Nanobody substitutions against a Rhodospirillales anti-sigma factor antagonist

The starting design is a nanobody that sits on a mostly helical face of an anti-sigma factor antagonist from Rhodospirillales, mainly through its CDR3 loop. All structures and binding changes here are computed predictions, not experimental observations.

Target: MDFKTTNTGDATEVGMTGRLEFTDHDRLRDIVELLETPGMRRFIIEMSGLEFIDSAGLGMLLILQEEAETRNIKMIVRCPPGDVRRSIDLARLGEILTLEA

Starting design: QVQLVESGGGLVQAGGSLRLSCAVSGRTFGLLSVGWFRQAPGKEREFVAGITWDGSSTYVADSAKGRFTISRDNAKNSVYLQMDSLKPEDTALYYCAAAYLLPLSLISIEEGYPYWGQGTQVTVSS

Predicted starting complex, target first:
Amino acid sequence: MDFKTTNTGDATEVGMTGRLEFTDHDRLRDIVELLETPGMRRFIIEMSGLEFIDSAGLGMLLILQEEAETRNIKMIVRCPPGDVRRSIDLARLGEILTLEA
Amino acid sequence: QVQLVESGGGLVQAGGSLRLSCAVSGRTFGLLSVGWFRQAPGKEREFVAGITWDGSSTYVADSAKGRFTISRDNAKNSVYLQMDSLKPEDTALYYCAAAYLLPLSLISIEEGYPYWGQGTQVTVSS
């Protein structure tokens, strides 16, 4: 998985591309570090460029959600219809994550 | 916040039994896979047993197969390691660890676990 960061006001957007898998746990730490940015109120995970996610990758979204909550940052997951969105829906993560299309 | 507390360790004679408990705090226990690891003095930490978040699958390391059983009780937010036929070589500090949605194929991989307890000591006398 590769990611690009865009800052706009009090929001940080992380655009993910490729595959989010277990081997990305080191990359996850880099994304968590972004939550240390002063003044951040919203954290947006843009998944439209992501082609694949496994259960470990879904777990990484839950880690990011918890880290954002600890810092009083609102995390939003943008995920259009497709295989990645279906994986999120099958795991029923919409009860925990804030999902947008 | 996910926090883990182990209990149930102690001193036991070889051939005896212990049940370790891992109490997991937080609102997301039903999404957490749990693994037990152990570290003997002077040795690397090693995997013992693991259970997936939904309880559908378990895996026990070869050194403990047939002797140790892992289970979970979602009503108590707890995971248990039943240890039977204990041997002196089972002496170690035992840790529970948790990870969201970790599948059985990855359950033994220490690097997959972001959340760790402080450990409970098990000592097996000969």
């Amino acid at each position: 998985m590769d990611f690009k960061t865009t800052n706009t006001g009090d929001a940080t957007e992380v655009g993910m591309t490729g595959r989010l898998e277990f081997t990305d746990h080191d990359r996850l730490r880099d994304i968590v570090e972004l939550l240390e940015t002063p003044g951040m109120r919203r954290f947006i995970i843009e998944m439209s460029g992501l082609e694949f996610i496994d259960s470990a990758g879904l777990g990484m979204l839950l880690i990011l959600q918890e880290e954002a909550e600890t810092r009083n940052i609102k995390m939003i997951v943008r995920c259009p219809p497709g295989d990645v969105r279906r994986s999120i829906d099958l795991a029923r993560l919409g009860e925990i994550l804030t999902l947008e299309a | 916040q996910v926090q883990l507390v182990e209990s149930g360790g102690g001193l036991v004679q070889a051939g005896g039994s212990l049940r370790l408990s891992c109490a997991v705090s937080g609102r997301t226990f039903g999404l957490l896979s749990v693994g037990w690891f152990r570290q003997a003095p002077g040795k690397e930490r090693e995997f013992v047993a693991g259970i997936t978040w939904d309880g559908s699958s378990t895996y026990v390391a070869d050194s403990a197969k047939g002797r140790f059983t892992i289970s979970r009780d979602n009503a108590k937010n707890s995971v248990y390691l039943q240890m039977d036929s204990l041997k002196p070589e089972d002496t170690a500090l035992y840790y529970c660890a948790a990870a969201y949605l970790l599948p059985l194929s990855l359950i033994s991989i220490e690097e997959g676990y972001p959340y760790w307890g402080q450990g409970t000591q098990v000592t097996v006398s000969s």

Numbering is sequential along each chain. The binder's Leu101 lies against target Ser55 and Leu58, while its Leu102, Leu106 and Ile109 gather around target Phe22. Binder Tyr100 and Tyr115 hydrogen-bond to target Glu66, and Arg27 in CDR1 forms a salt bridge with target Glu69.

What comes of changing leucine 31 to isoleucine in CDR1, with leucine 101 to valine and leucine 106 to glutamate in CDR3? The predicted effect is strongly negative, and no reliable pose emerges. Valine may fall short of target Leu58, while glutamate brings charge to a nonpolar contact with target Phe22.

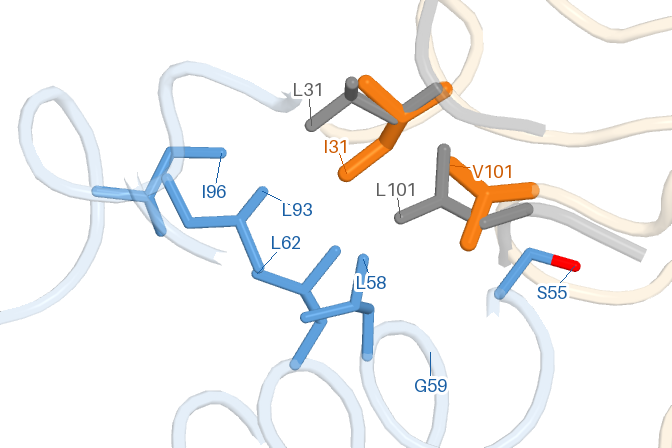
Binder substitutions at 31 and 101, old side chains gray and new orange, with target Ser55, Leu58 and Leu62 in blue. The close-ups each come from a single predicted structure, whose polar contacts are dashed; the text follows the consensus of the predictions, so the two can differ.

What about arginine 27, tyrosine 100 and leucine 101 each to phenylalanine? This trial ranks far lower than the start. The rings at 100 and 101 find nonpolar partners, but the salt bridge to target Glu69 and a hydrogen bond to target Glu66 disappear, perhaps outweighing that packing.

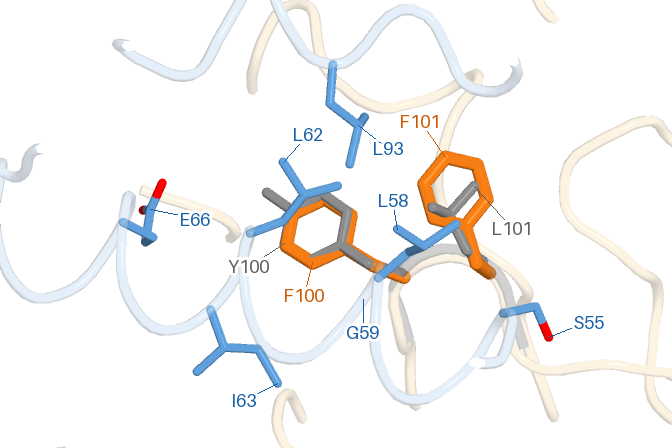
Phenylalanines introduced at 100 and 101, with target Leu58, Leu62 and Glu66.

How do leucine 31 to phenylalanine, leucine 106 to tyrosine and tyrosine 115 to phenylalanine fare? The design is predicted to bind better and becomes the running best. Leu31 only grazes target Leu62 and Ile96, whereas Phe31 rests against both and reaches target Arg92 and Leu93, suggesting that a ring fills this largely hydrophobic patch. In CDR3, Tyr106 stays on target Phe22, and Phe115 trades a hydrogen bond to target Glu66 for packing.

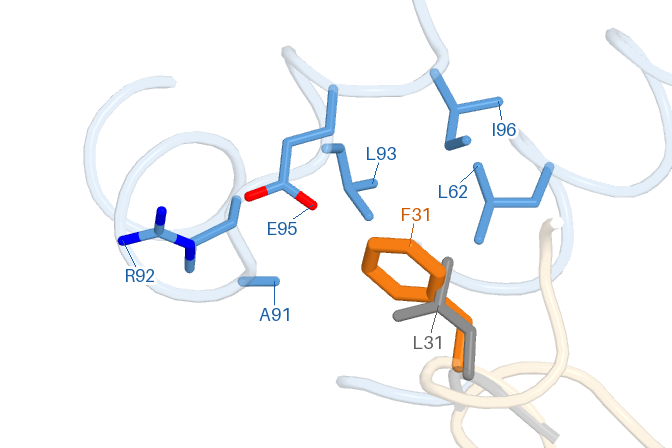
Leucine 31 to phenylalanine, with target Leu62, Arg92, Leu93 and Ile96.

On that design, what follows from tyrosine 100 to glutamate, glycine 112 to glutamine and proline 114 to glycine, all in CDR3? The modelled interaction gets much weaker, and the pose changes. Residue 100 leaves target Gly59, Leu62, Ile63 and Glu66 for target His25 and Arg29, possibly repelled by Glu66. Binder Gly114 loses proline's light touch on target Ile63.

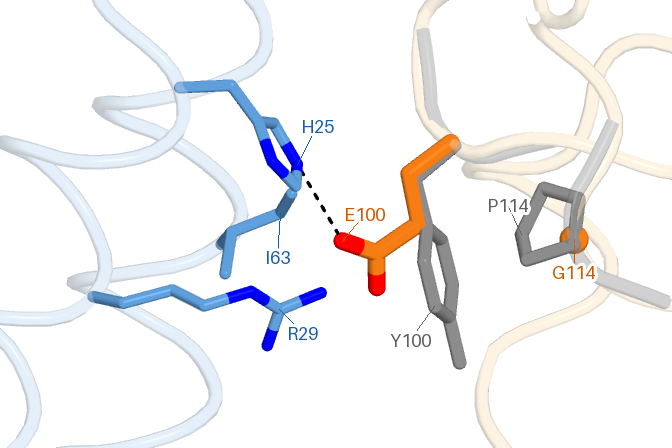
Substitutions at 100 and 114, with target His25, Arg29 and Ile63 and the old binder overlaid on the new pose.

What about phenylalanine 31 to leucine, tyrosine 106 to glycine and, also in CDR3, glutamate 111 to aspartate? The variant ranks lower than the running best. Leu31 only skims the patch the ring covers, and Gly106 has no side chain to offer target Phe22. Binder Arg27 also loses its salt bridge.

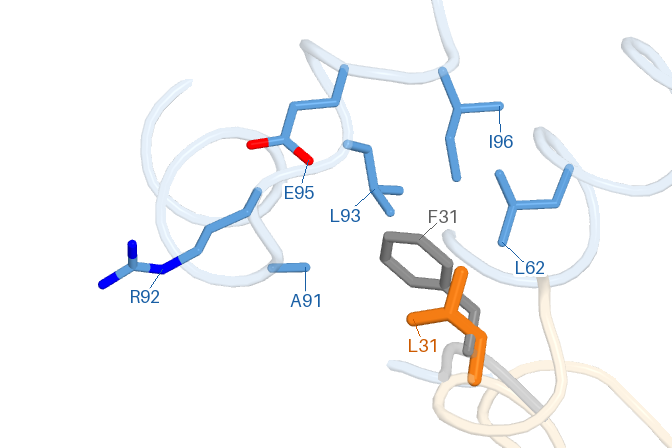
Phenylalanine 31 to leucine, with target Leu62, Leu93 and Ile96.

How do arginine 27 to asparagine, tyrosine 100 to phenylalanine and leucine 101 to valine compare? The design is predicted to bind far worse. Neutral Asn27 loses target Glu69, and Phe100 lacks the hydroxyl that bonds to target Glu66. Val101 retains the backbone hydrogen bond to target Ser55 but none of leucine's packing.

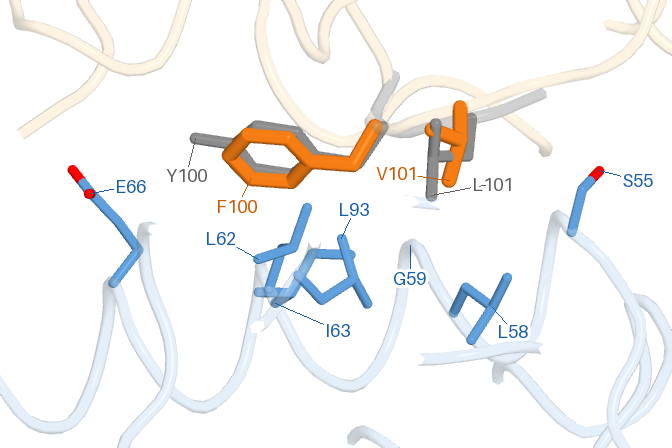
Substitutions at 100 and 101, with target Ser55, Leu58 and Glu66.

What happens with threonine 28 to isoleucine in CDR1, tyrosine 100 to arginine and leucine 102 to lysine? The trial ranks far lower, with no dependable pose. Positive charges replace side chains that lie on target Leu62, Ile63 and Phe22, and burying them there would probably be costly.

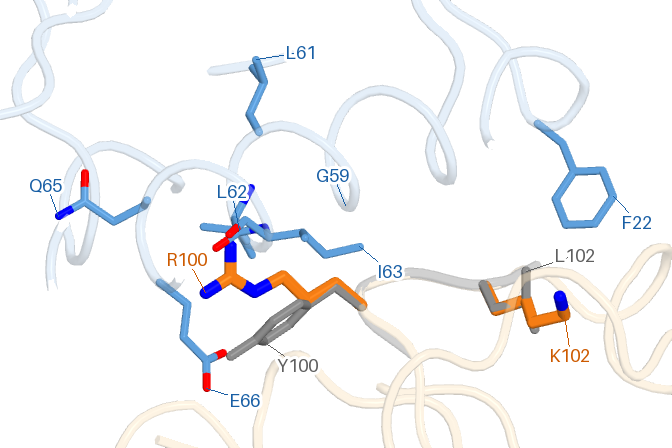
Substitutions at 100 and 102, overlaid on the earlier pose, with target Phe22, Leu62 and Glu66.

And phenylalanine 31 to isoleucine, threonine 52 to serine in CDR2, and phenylalanine 115 to tyrosine? The predicted effect is negative. Tyr115 regains its hydrogen bond to target Glu66, and residue 52 makes no lasting contact either way. Ile31, like leucine, only brushes target Leu62 and Ile96, so the missing ring is the likeliest cause.

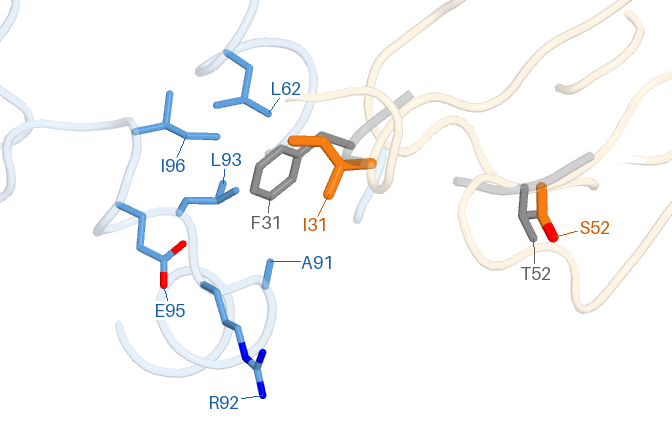
Substitutions at 31 and 52, with target Leu62, Leu93 and Ile96.

What do threonine 28 to tyrosine, tyrosine 100 to glycine and phenylalanine 115 to asparagine do? The modelled interaction gets stronger, making this the running best. Where Thr28 meets only target Ile96, Tyr28 also covers target Leu62, Gln65 and Glu66 and hydrogen-bonds to Glu69. Binder Gly100 and Asn115 make only faint contact, while binder Gln1 and Glu111 gain backbone hydrogen bonds with target Thr70 and His25, respectively. Removing the CDR3 rings may make room for the new CDR1 ring, though no substitution can be credited alone.

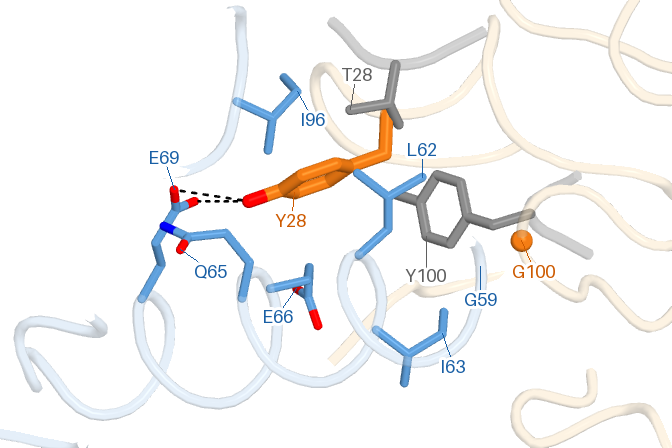
Threonine 28 to tyrosine and tyrosine 100 to glycine, with target Leu62, Glu66 and Glu69.

From there, what about glycine 100 to tyrosine, tyrosine 106 to leucine and glutamate 111 to glycine? The design ranks far lower. Tyr100 recovers its bond to target Glu66, but Gly111 loses target His25, and binder Ile109 and Pro114 come away from target Phe22 and Ile63. The tyrosines at 28 and 100 may compete for one surface.

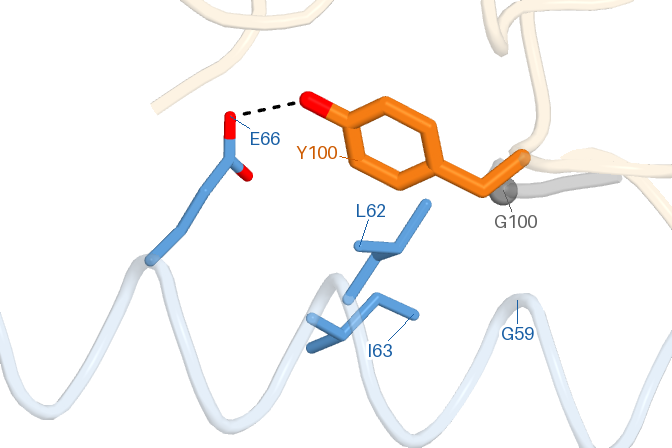
Glycine 100 to tyrosine, with target Gly59, Leu62, Ile63 and Glu66.

How do arginine 27 to serine, leucine 101 to tyrosine and glutamate 111 to methionine fare? The predicted effect is strongly negative, and the pose is uncertain. Serine cannot keep the salt bridge to target Glu69, and tyrosine may be too bulky for leucine's place against target Leu58, Gly59 and Leu62.

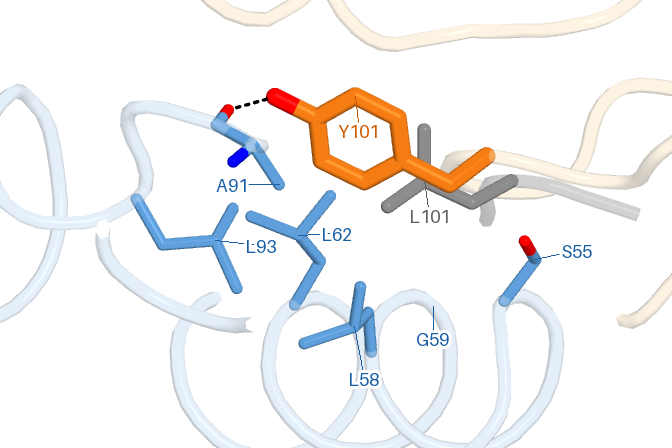
Leucine 101 to tyrosine, with target Leu58, Gly59 and Leu62.

What follows from leucine 32 to phenylalanine in CDR1, tryptophan 53 to asparagine in CDR2, and leucine 101 to serine? The variant is predicted to bind far worse and cannot be placed reliably. Binder Leu32 and Trp53 hardly meet the target, so suspicion falls on small, polar serine replacing the well-packed Leu101.

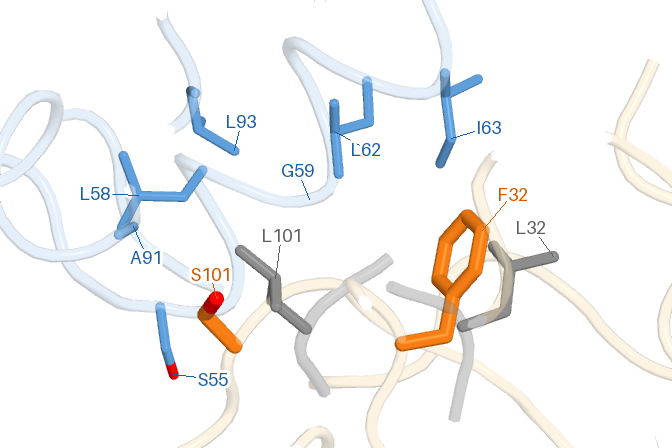
Substitutions at 32 and 101, with target Leu58, Leu62 and Ile63.

What about leucine 101 to valine, leucine 102 to valine and isoleucine 109 to leucine? The modelled interaction gets much weaker, leaving no trustworthy pose to explain why. All three stay hydrophobic, which suggests that length and branching matter against target Leu58 and Phe22.

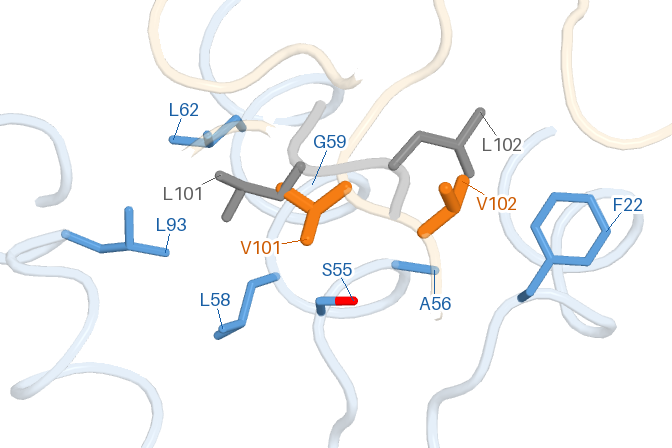
Leucines 101 and 102 to valine, with target Phe22, Ser55 and Leu58.

And tyrosine 28 to glutamine, leucine 101 to proline and tyrosine 113 to histidine in CDR3? This ranks far lower, without a settled pose. Glutamine gives up aromatic packing, and proline may distort the backbone that bonds to target Ser55. Binder Tyr113 has no stable target contact to lose.

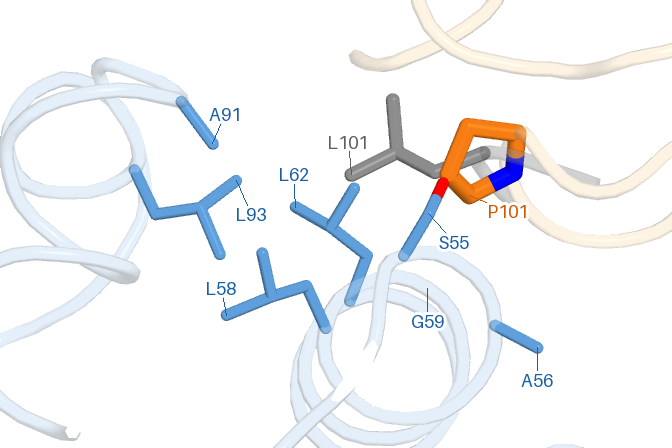
Leucine 101 to proline, overlaid on the earlier pose, with target Ser55, Leu58 and Leu62.

What comes of tyrosine 28 to threonine, with glutamate 110 to aspartate and glutamate 111 to threonine in CDR3? The design is predicted to bind far worse, and its placement is unclear. With no ring at either 28 or 100, target Leu62 and Glu66 may be poorly covered, and contact with target His25 could suffer too.

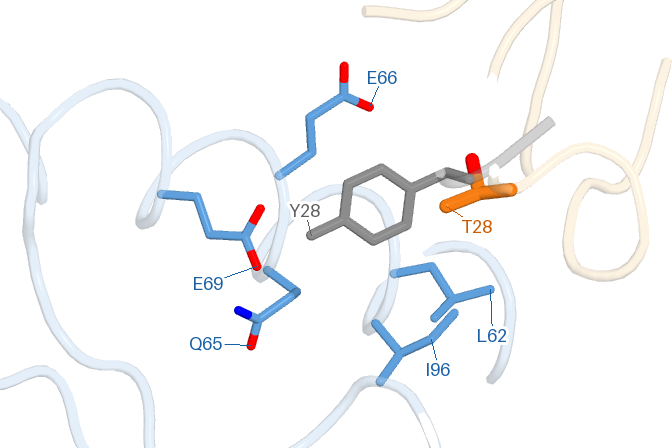
Tyrosine 28 to threonine, with target Leu62, Glu66, Glu69 and Ile96.

How do leucine 101 to lysine, isoleucine 109 to proline and glutamate 111 to glutamine compare? The predicted effect is strongly negative, with no reliable pose. Lysine brings charge to a hydrophobic contact, and proline may bend the loop away from target Phe22.

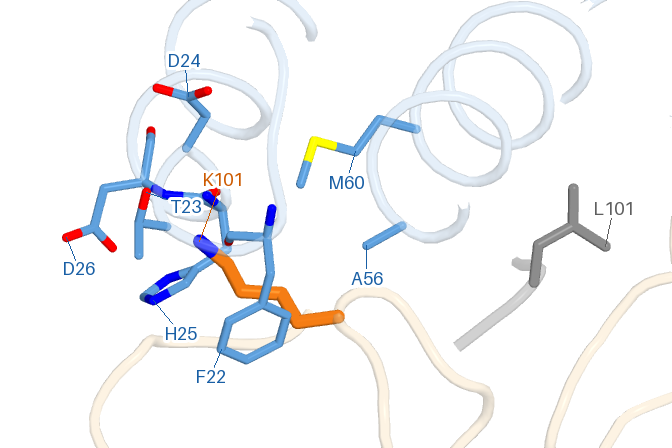
Leucine 101 to lysine, overlaid on the earlier pose, with target Phe22, Asp24, His25 and Asp26.

The overall best design carries threonine 28 to tyrosine, leucine 31 to phenylalanine, tyrosine 100 to glycine, leucine 106 to tyrosine and tyrosine 115 to asparagine. It is predicted to bind far better than the start, with a confidently modelled interface.

Final design: QVQLVESGGGLVQAGGSLRLSCAVSGRYFGFLSVGWFRQAPGKEREFVAGITWDGSSTYVADSAKGRFTISRDNAKNSVYLQMDSLKPEDTALYYCAAAGLLPLSYISIEEGYPNWGQGTQVTVSS

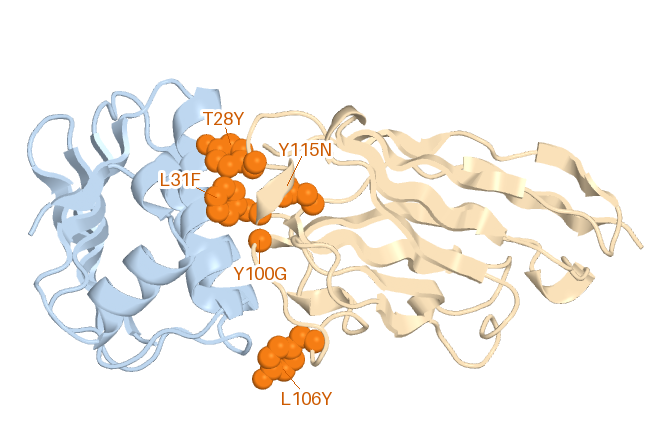
The final complex, target pale blue and binder pale orange, with side chains that differ from the start as orange spheres.

What does this target want from a binder? The predictions favor aromatic rings at binder positions 28 and 31 over target Leu62 and Ile96, with glycine at 100 accompanying Tyr28, and Arg27 paired with target Glu69. In CDR3 they favor Leu101 against the target helix from Ser55 to Leu62, the nonpolar surfaces of Leu102, Tyr106 and Ile109 around target Phe22, and Glu111 beside target His25.

They disfavor charge at the hydrophobic contacts, smaller side chains at binder position 31, and replacing Leu101, since every variant lacking it ranks far lower. Because substitutions always come in groups, each single-position preference remains an inference.